Designing a minibinder for a bacterial HIT family hydrolase

A loop proline, with an isoleucine on one side and an alanine and a glutamate on the other, marks the site where an 80-residue helical minibinder meets its target, a bacterial HIT family hydrolase. All structures and outcomes here are computed, not measured, and real binding may differ.

Target sequence: MQGCIFCKIVNKEIPAEIVYENDNVLVFKDIKPSAPVHLLLIPKKHIPTLFDLEEADSGPLGDLHLAAAHVAREMGLEKGFRLVSNCNQDAGQLVFHIHYHLMAGRTLHWPPG

Starting binder: QAEFTYAELDAMSIDELSREFERVLREKKRVERLPRSRATERELRRARDTLGNIQEAILNKIMAEEGLPPYYPSYLRRNQ

Predicted complex (target, then binder):
Amino acid sequence: MQGCIFCKIVNKEIPAEIVYENDNVLVFKDIKPSAPVHLLLIPKKHIPTLFDLEEADSGPLGDLHLAAAHVAREMGLEKGFRLVSNCNQDAGQLVFHIHYHLMAGRTLHWPPG
Amino acid sequence: QAEFTYAELDAMSIDELSREFERVLREKKRVERLPRSRATERELRRARDTLGNIQEAILNKIMAEEGLPPYYPSYLRRNQ
Repeated sequence: MQGCIFCKIVNKEIPAEIVYENDNVLVFKDIKPSAPVHLLLIPKKHIPTLFDLEEADSGPLGDLHLAAAHVAREMGLEKGFRLVSNCNQDAGQLVFHIHYHLMAGRTLHWPPG
Repeated sequence: QAEFTYAELDAMSIDELSREFERVLREKKRVERLPRSRATERELRRARDTLGNIQEAILNKIMAEEGLPPYYPSYLRRNQ
């Protein structure tokens, strides 16, 4: 929590444009979107990286994917969206609280990086 | 296009920035319910950019208070 900006957003210490929220998950808009739709989906629990997941986290992780599908349907993203999870430095993770980027609203290219 | 300059944002406290964030978000939600037009689309873009700039200013103040490098919204585009 200390120094984690996503924990501060979960705790409402930093305001964000929240799109969806349940007991385990927060979905909010990225402040510098890279696509017409660019959301961040985070567990409310502070888990720094994918390597730090434990078996007990499978429910909250499932909730992240369910939230992604729910929000995508609500926003009419049937033509497609991409979920991106970055783990550690080479993947470009700079906030060490697990987050998925949901990106949509344009053609998303391959390769991703 | 955003409502505030960076100098104006820097001059505000976190509490003031949070109040402005909530004000702009309420206005954005109001405009979202209006009929679509070029004017409402422009207002929505301005509000979006304003909200991003306010949140960035809050993050930068928090990072500075903790002695950490500033949060960069372009994140990783400092690499040259």

The binder's second helix lies along target P15, A16 and E17. Its third also meets P15 and reaches target I5, K8, I14, I31 and K32. Each trial makes replacements in the best design so far, initially the starting binder, and only improvements are carried forward.

Problem 1. If the binder acquires E to I at position 66, which way does predicted binding move?

Solution. Downward, most likely. Binder E66, on the third helix, grazes target G3 and K8, while isoleucine finds no lasting contact. A weak attraction to the lysine may be lost.

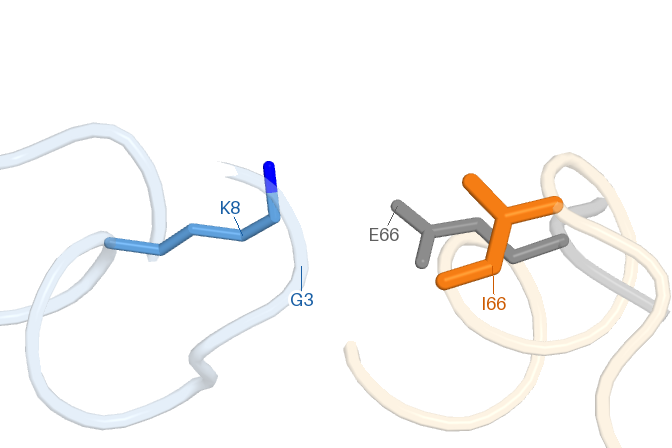
E to I at position 66, with the old side chain gray, the new one orange, and target G3 and K8 blue. Throughout, dashed lines are the polar contacts of just the one model drawn; some don't hold up in repeat predictions, and the text doesn't count them.

Problem 2. Is the binder worse after K to V at position 28?

Solution. No, predicted binding is about the same, so K28 stays. This second-helix lysine forms a salt bridge with target E17, which valine loses. The pose shifts and binder R48 pairs with E17 instead, perhaps compensating.

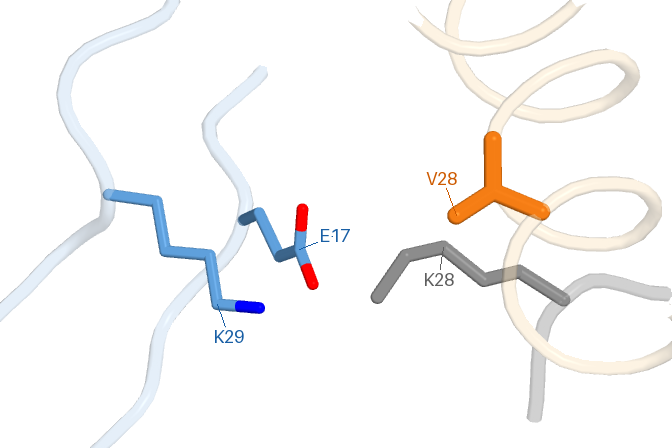
K to V at position 28, with target E17 and K29.

Problem 3. Should we expect F to Y at position 21 to leave binding intact, or change it?

Solution. Change it, for the worse, in the prediction. Both rings rest on target P15 and A16 from the second helix, and tyrosine adds a hydrogen bond to the backbone of target E17. The contacts do not explain the decline, but an extra hydrogen bond evidently guarantees no gain.

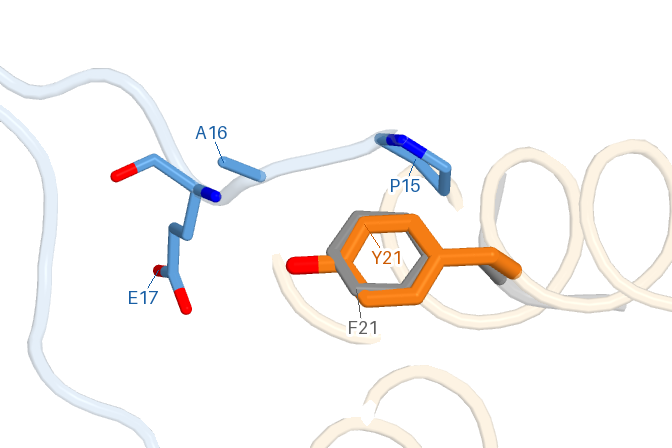
F to Y at position 21, with target P15, A16 and E17.

Problem 4. Where does modelled binding go with L to M at position 25?

Solution. Probably down. Either side chain meets target E17 from the second helix, but the pose shifts. Flexible methionine may brace this spot less well than branched leucine.

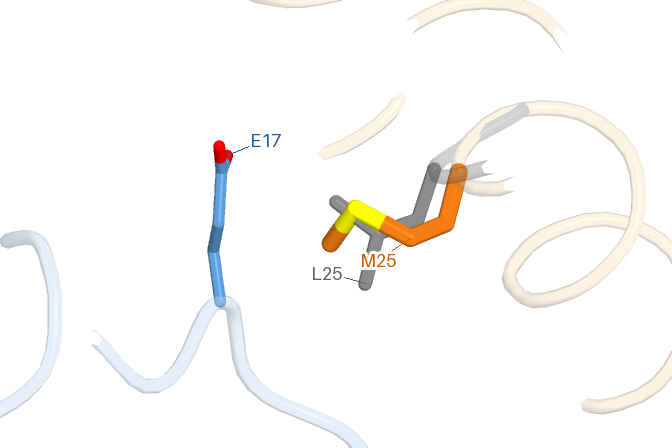
L to M at position 25, with target E17.

Problem 5. Is the binder worse after S to L at position 18, Q to D at position 55 and I to L at position 58?

Solution. Yes, it is predicted to bind far worse. All three original residues touch target P15, with Q55 hydrogen-bonding to its backbone, and the variant cannot be placed reliably. Aspartate cannot donate that bond, though any of the replacements could be responsible.

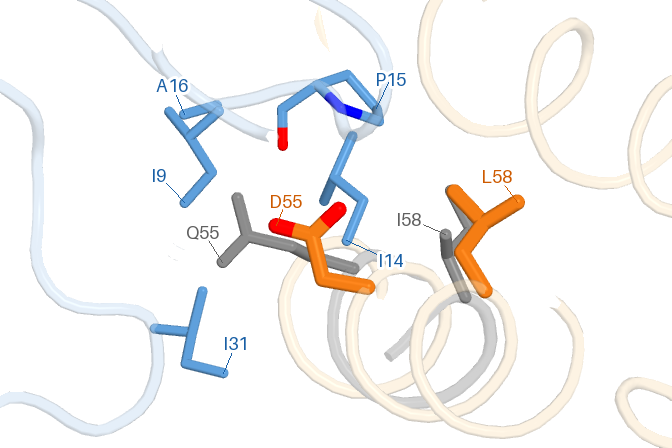
Q to D at position 55 and I to L at position 58, with target I14, P15 and I31.

Problem 6. Should F to L at position 21, I to V at position 58 and L to A at position 59 preserve binding or change it?

Solution. Change it, with a large predicted loss. The original side chains cover target I5, I14, P15 and A16, and no dependable pose remains. Shrinking all three probably leaves too little hydrophobic packing.

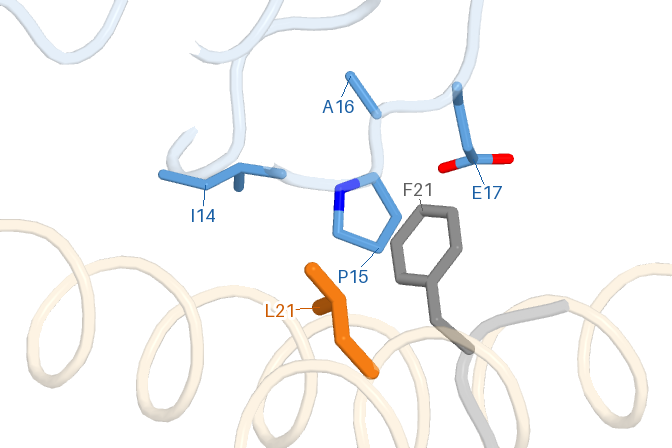
F to L at position 21, with target I14, P15, A16 and E17.

Problem 7. Given R to Y at position 77, which direction does predicted binding take?

Solution. Probably neither; it stays flat, and R77 is retained. The pose shifts, but neither residue at this fourth-helix position holds a steady contact with the target.

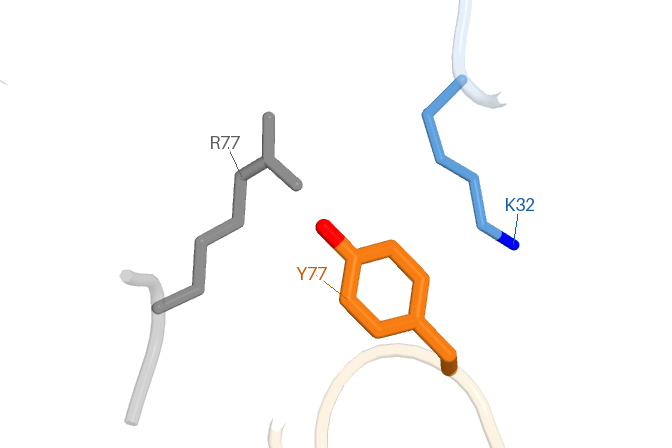
R to Y at position 77, with target K32 and the old binder laid onto the new pose.

Problem 8. Do F to N at position 21, G to I at position 52 and P to R at position 73 make a worse binder?

Solution. Yes, far worse by prediction, with no trustworthy pose. Asparagine removes the ring covering target P15 and A16. Isoleucine adds bulk near target I31, and arginine puts positive charge in a binder loop near target K32. Each could plausibly contribute.

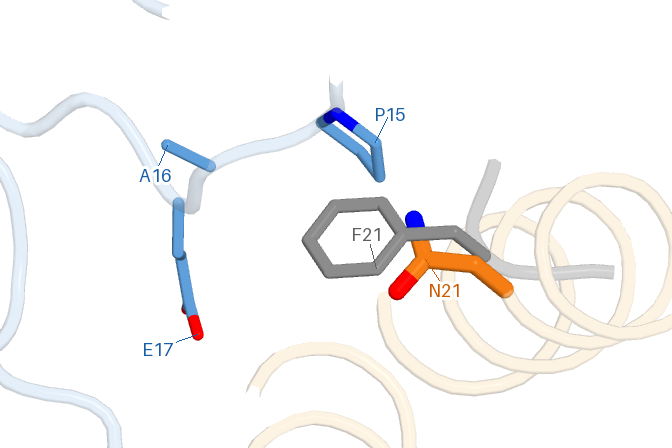
F to N at position 21, with target P15, A16 and E17.

Problem 9. Should we expect binding to hold or change with F to W at position 21, A to L at position 47 and L to Y at position 59?

Solution. Expect a change for the better, and all three are carried forward. Binder W21 keeps target P15 and A16 and extends to E17. On the third helix, L59 reaches only target I5, whereas Y59 spans I5, I9, I14 and I31. Position 47 has no stable contact either way, and binder K29 gains a salt bridge with target E17. The larger rings probably fill the hydrophobic surface better, although no single replacement can claim the gain.

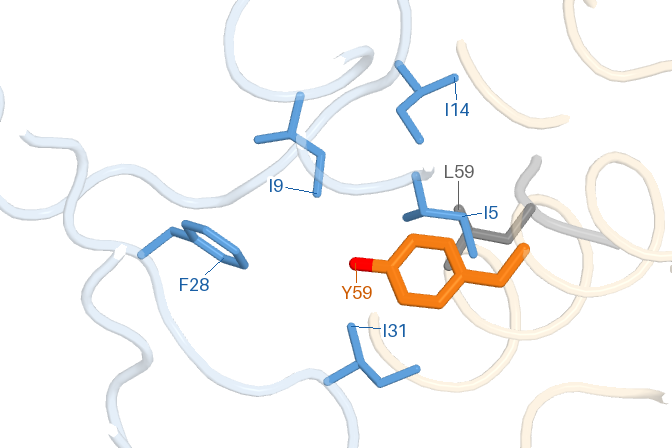
L to Y at position 59, with target I5, I9, I14, F28 and I31.

Problem 10. If the best design so far acquires E to V at position 22, L to S at position 51 and Y to F at position 59, where does predicted binding move?

Solution. Sharply downward, and the pose becomes uncertain. Beforehand, binder E22 has no steady contact, L51 brushes target E17, and Y59 lies on the target's isoleucines. Phenylalanine lacks only the hydroxyl, but the accompanying replacements prevent blaming that group.

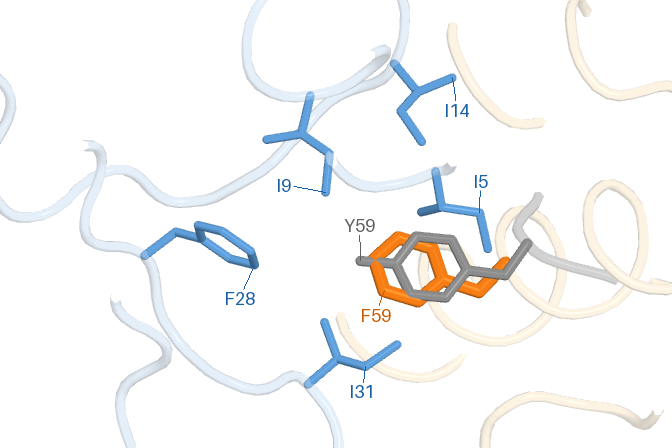
Y to F at position 59, with target I5, I9, I14, F28 and I31.

Problem 11. Is the binder worse after E to D at position 22?

Solution. Yes, it is expected to bind worse. Neither residue consistently touches the target, so contacts offer no explanation. Aspartate's lower preference for helices may unsettle the second helix.

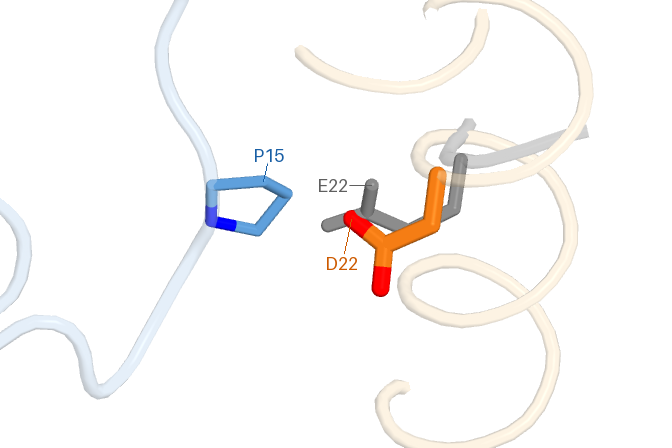
E to D at position 22, with target P15.

Problem 12. Do W to M at position 21, K to N at position 28 and P to E at position 73 leave binding intact, or alter it?

Solution. They alter it, with a steep predicted drop and no reliable placement. The binder gives up its ring over target P15, a charged partner for target E17 and a proline against target K32. These losses cannot be separated.

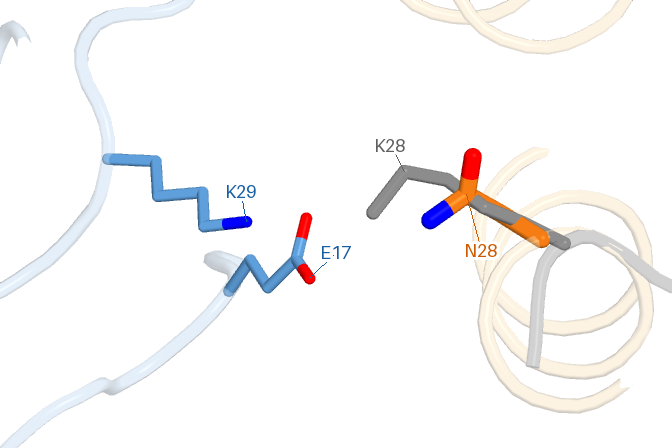
K to N at position 28, with target E17 and K29 and the variant laid onto the earlier design's pose.

Problem 13. Which way would I to P at position 62 send modelled binding?

Solution. Far downward, most likely. Binder I62 nestles against target I5, K8 and I14, and the variant has no convincing pose. Proline lacks the backbone hydrogen a helix needs, so it probably distorts the third helix while also removing packing.

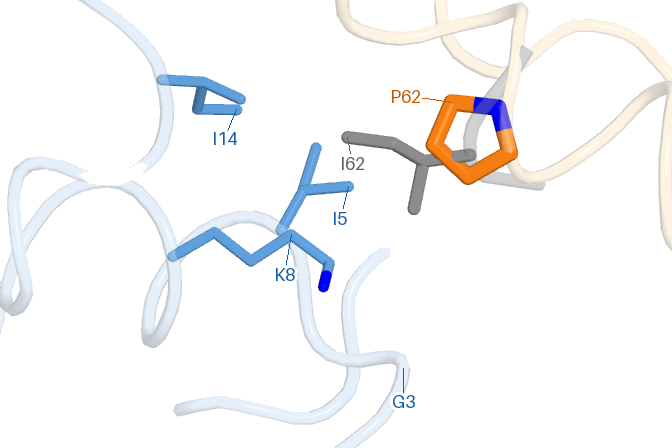
I to P at position 62, with target G3, I5, K8 and I14.

Problem 14. Does I to V at position 58 make a worse binder than the best design so far?

Solution. Yes, predicted binding is far worse. Binder I58 reaches from the third helix to target I14 and P15, while valine keeps only I14. One carbon's worth of reach toward the proline appears to matter greatly.

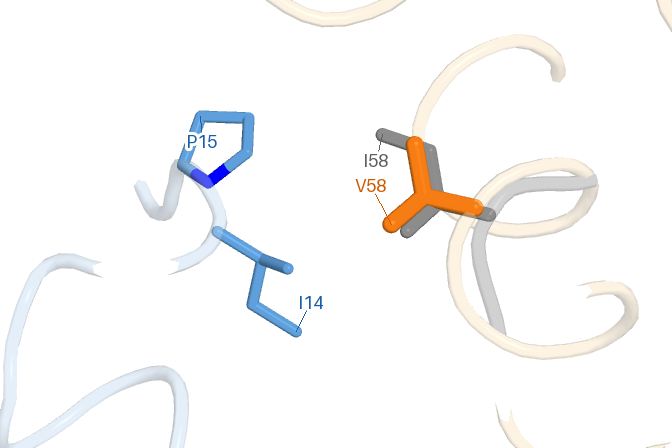
I to V at position 58, with target I14 and P15.

Problem 15. Should M to R at position 63 leave binding as it is, or change it?

Solution. Change it, for the better, in the model, and R63 is carried forward. Methionine on the third helix leans on target I5, whereas arginine hydrogen-bonds to the backbone of target L94. Its long side chain, tipped with hydrogen-bond donors, may anchor the binder to another target loop.

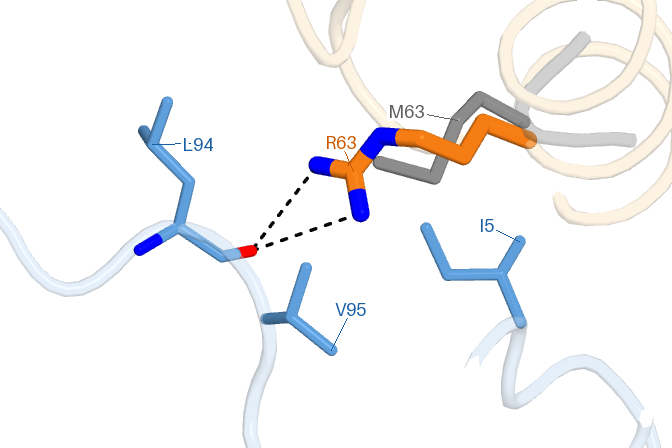
M to R at position 63, with target I5, L94 and V95.

Problem 16. Suppose the binder now takes I to V at position 62. Where does predicted binding go?

Solution. Most likely down. Valine still meets target I5 and K8 but loses I14, suggesting that this position too benefits from isoleucine's full length.

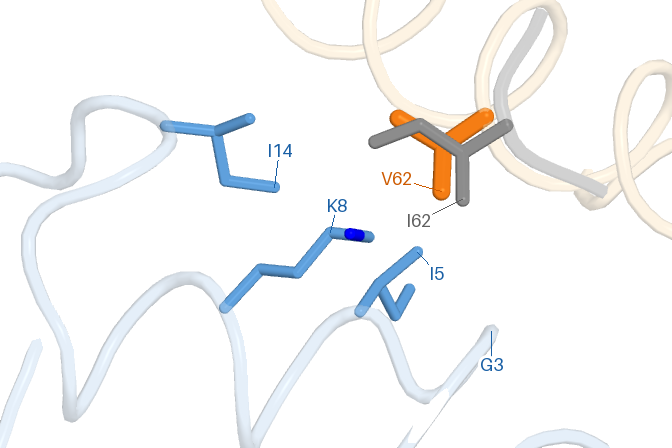
I to V at position 62, with target G3, I5, K8 and I14.

Problem 17. Is the binder worse after G to A at position 52?

Solution. Yes, computed binding weakens. Glycine on the third helix skims target I31 and K32, alanine only I31. Elsewhere, binder R63 loses its bond to target L94 and binder Y71 leaves target I31, although binder E32 also moves clear of the like-charged target E17. The added methyl may disturb how the binder seats.

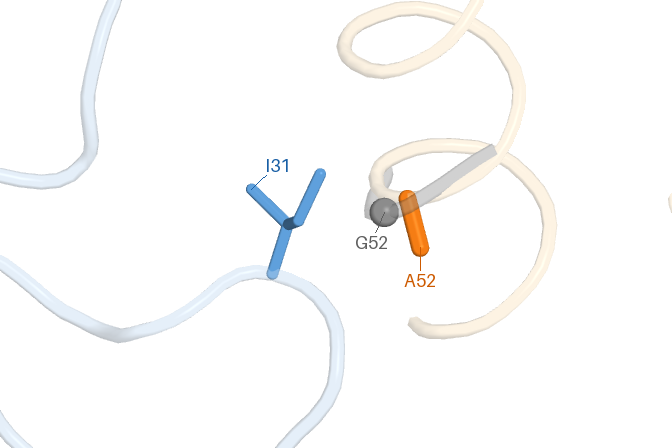
G to A at position 52, with target I31.

Problem 18. Should we expect I to D at position 14, L to F at position 51 and E to D at position 66 to preserve binding or change it?

Solution. Expect a large change for the worse, with the pose in doubt. Binder I14 and L51 only brush target I14 and E17 respectively, and E66 rests on target G3. Such light contacts hardly explain the loss; the binder's own packing may suffer.

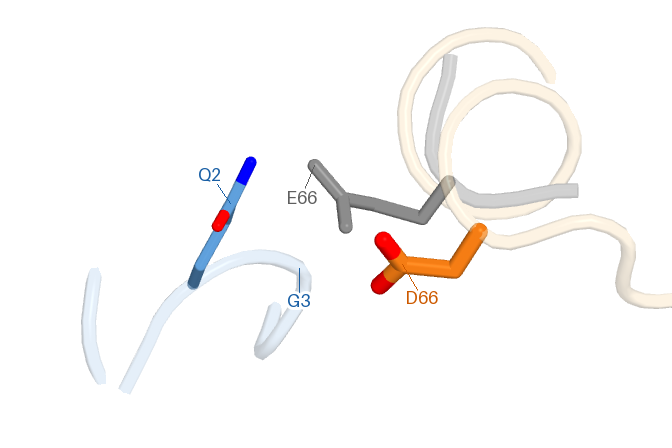
E to D at position 66, with target Q2 and G3.

Problem 19. With E to Q at position 56, E to R at position 66 and R to H at position 77, which way does predicted binding move?

Solution. Steeply downward, leaving no credible pose. Binder E56 forms a salt bridge with target K32, R77 lies against that same lysine, and E66 meets target G3. Neutralizing the bridge and reversing the charge at 66 are plausible causes, but neither is isolated.

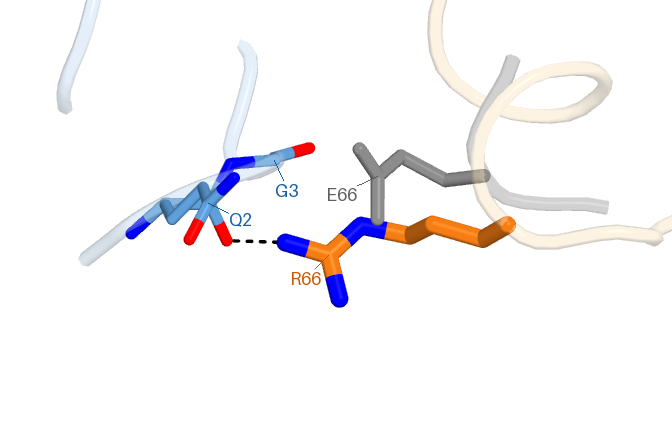
E to R at position 66, with target Q2 and G3.

The best design overall carries W21, L47, Y59 and R63. It is predicted to bind far better than the start, with a confidently modelled interface.

Final binder: QAEFTYAELDAMSIDELSREWERVLREKKRVERLPRSRATERELRRLRDTLGNIQEAIYNKIRAEEGLPPYYPSYLRRNQ

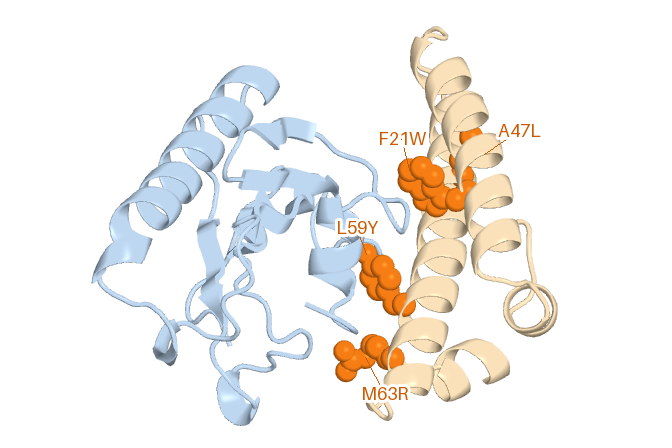
The final complex, with the target pale blue, the binder pale orange, and side chains that differ from the start as orange spheres.

For this target, the predictions favor full hydrophobic coverage of P15 and the nearby isoleucines. The binder supplies it with large aromatics, W21 and Y59, which arrive together, and with isoleucines at 58 and 62, where even valine falls short.

Around that core, the favored design reaches the target's backbone with hydrogen-bond donors, Q55 to P15 and R63 to L94. It also pairs charges, setting binder K28 and K29 against target E17 and binder E56 against target K32, although K28 is replaceable in the starting design.

The predictions argue against shrinking the core, putting proline in the third helix or enlarging G52. They also disfavor tyrosine at 21, aspartate at 22, methionine at 25 and isoleucine at 66, so even a chemically similar replacement should not be assumed safe.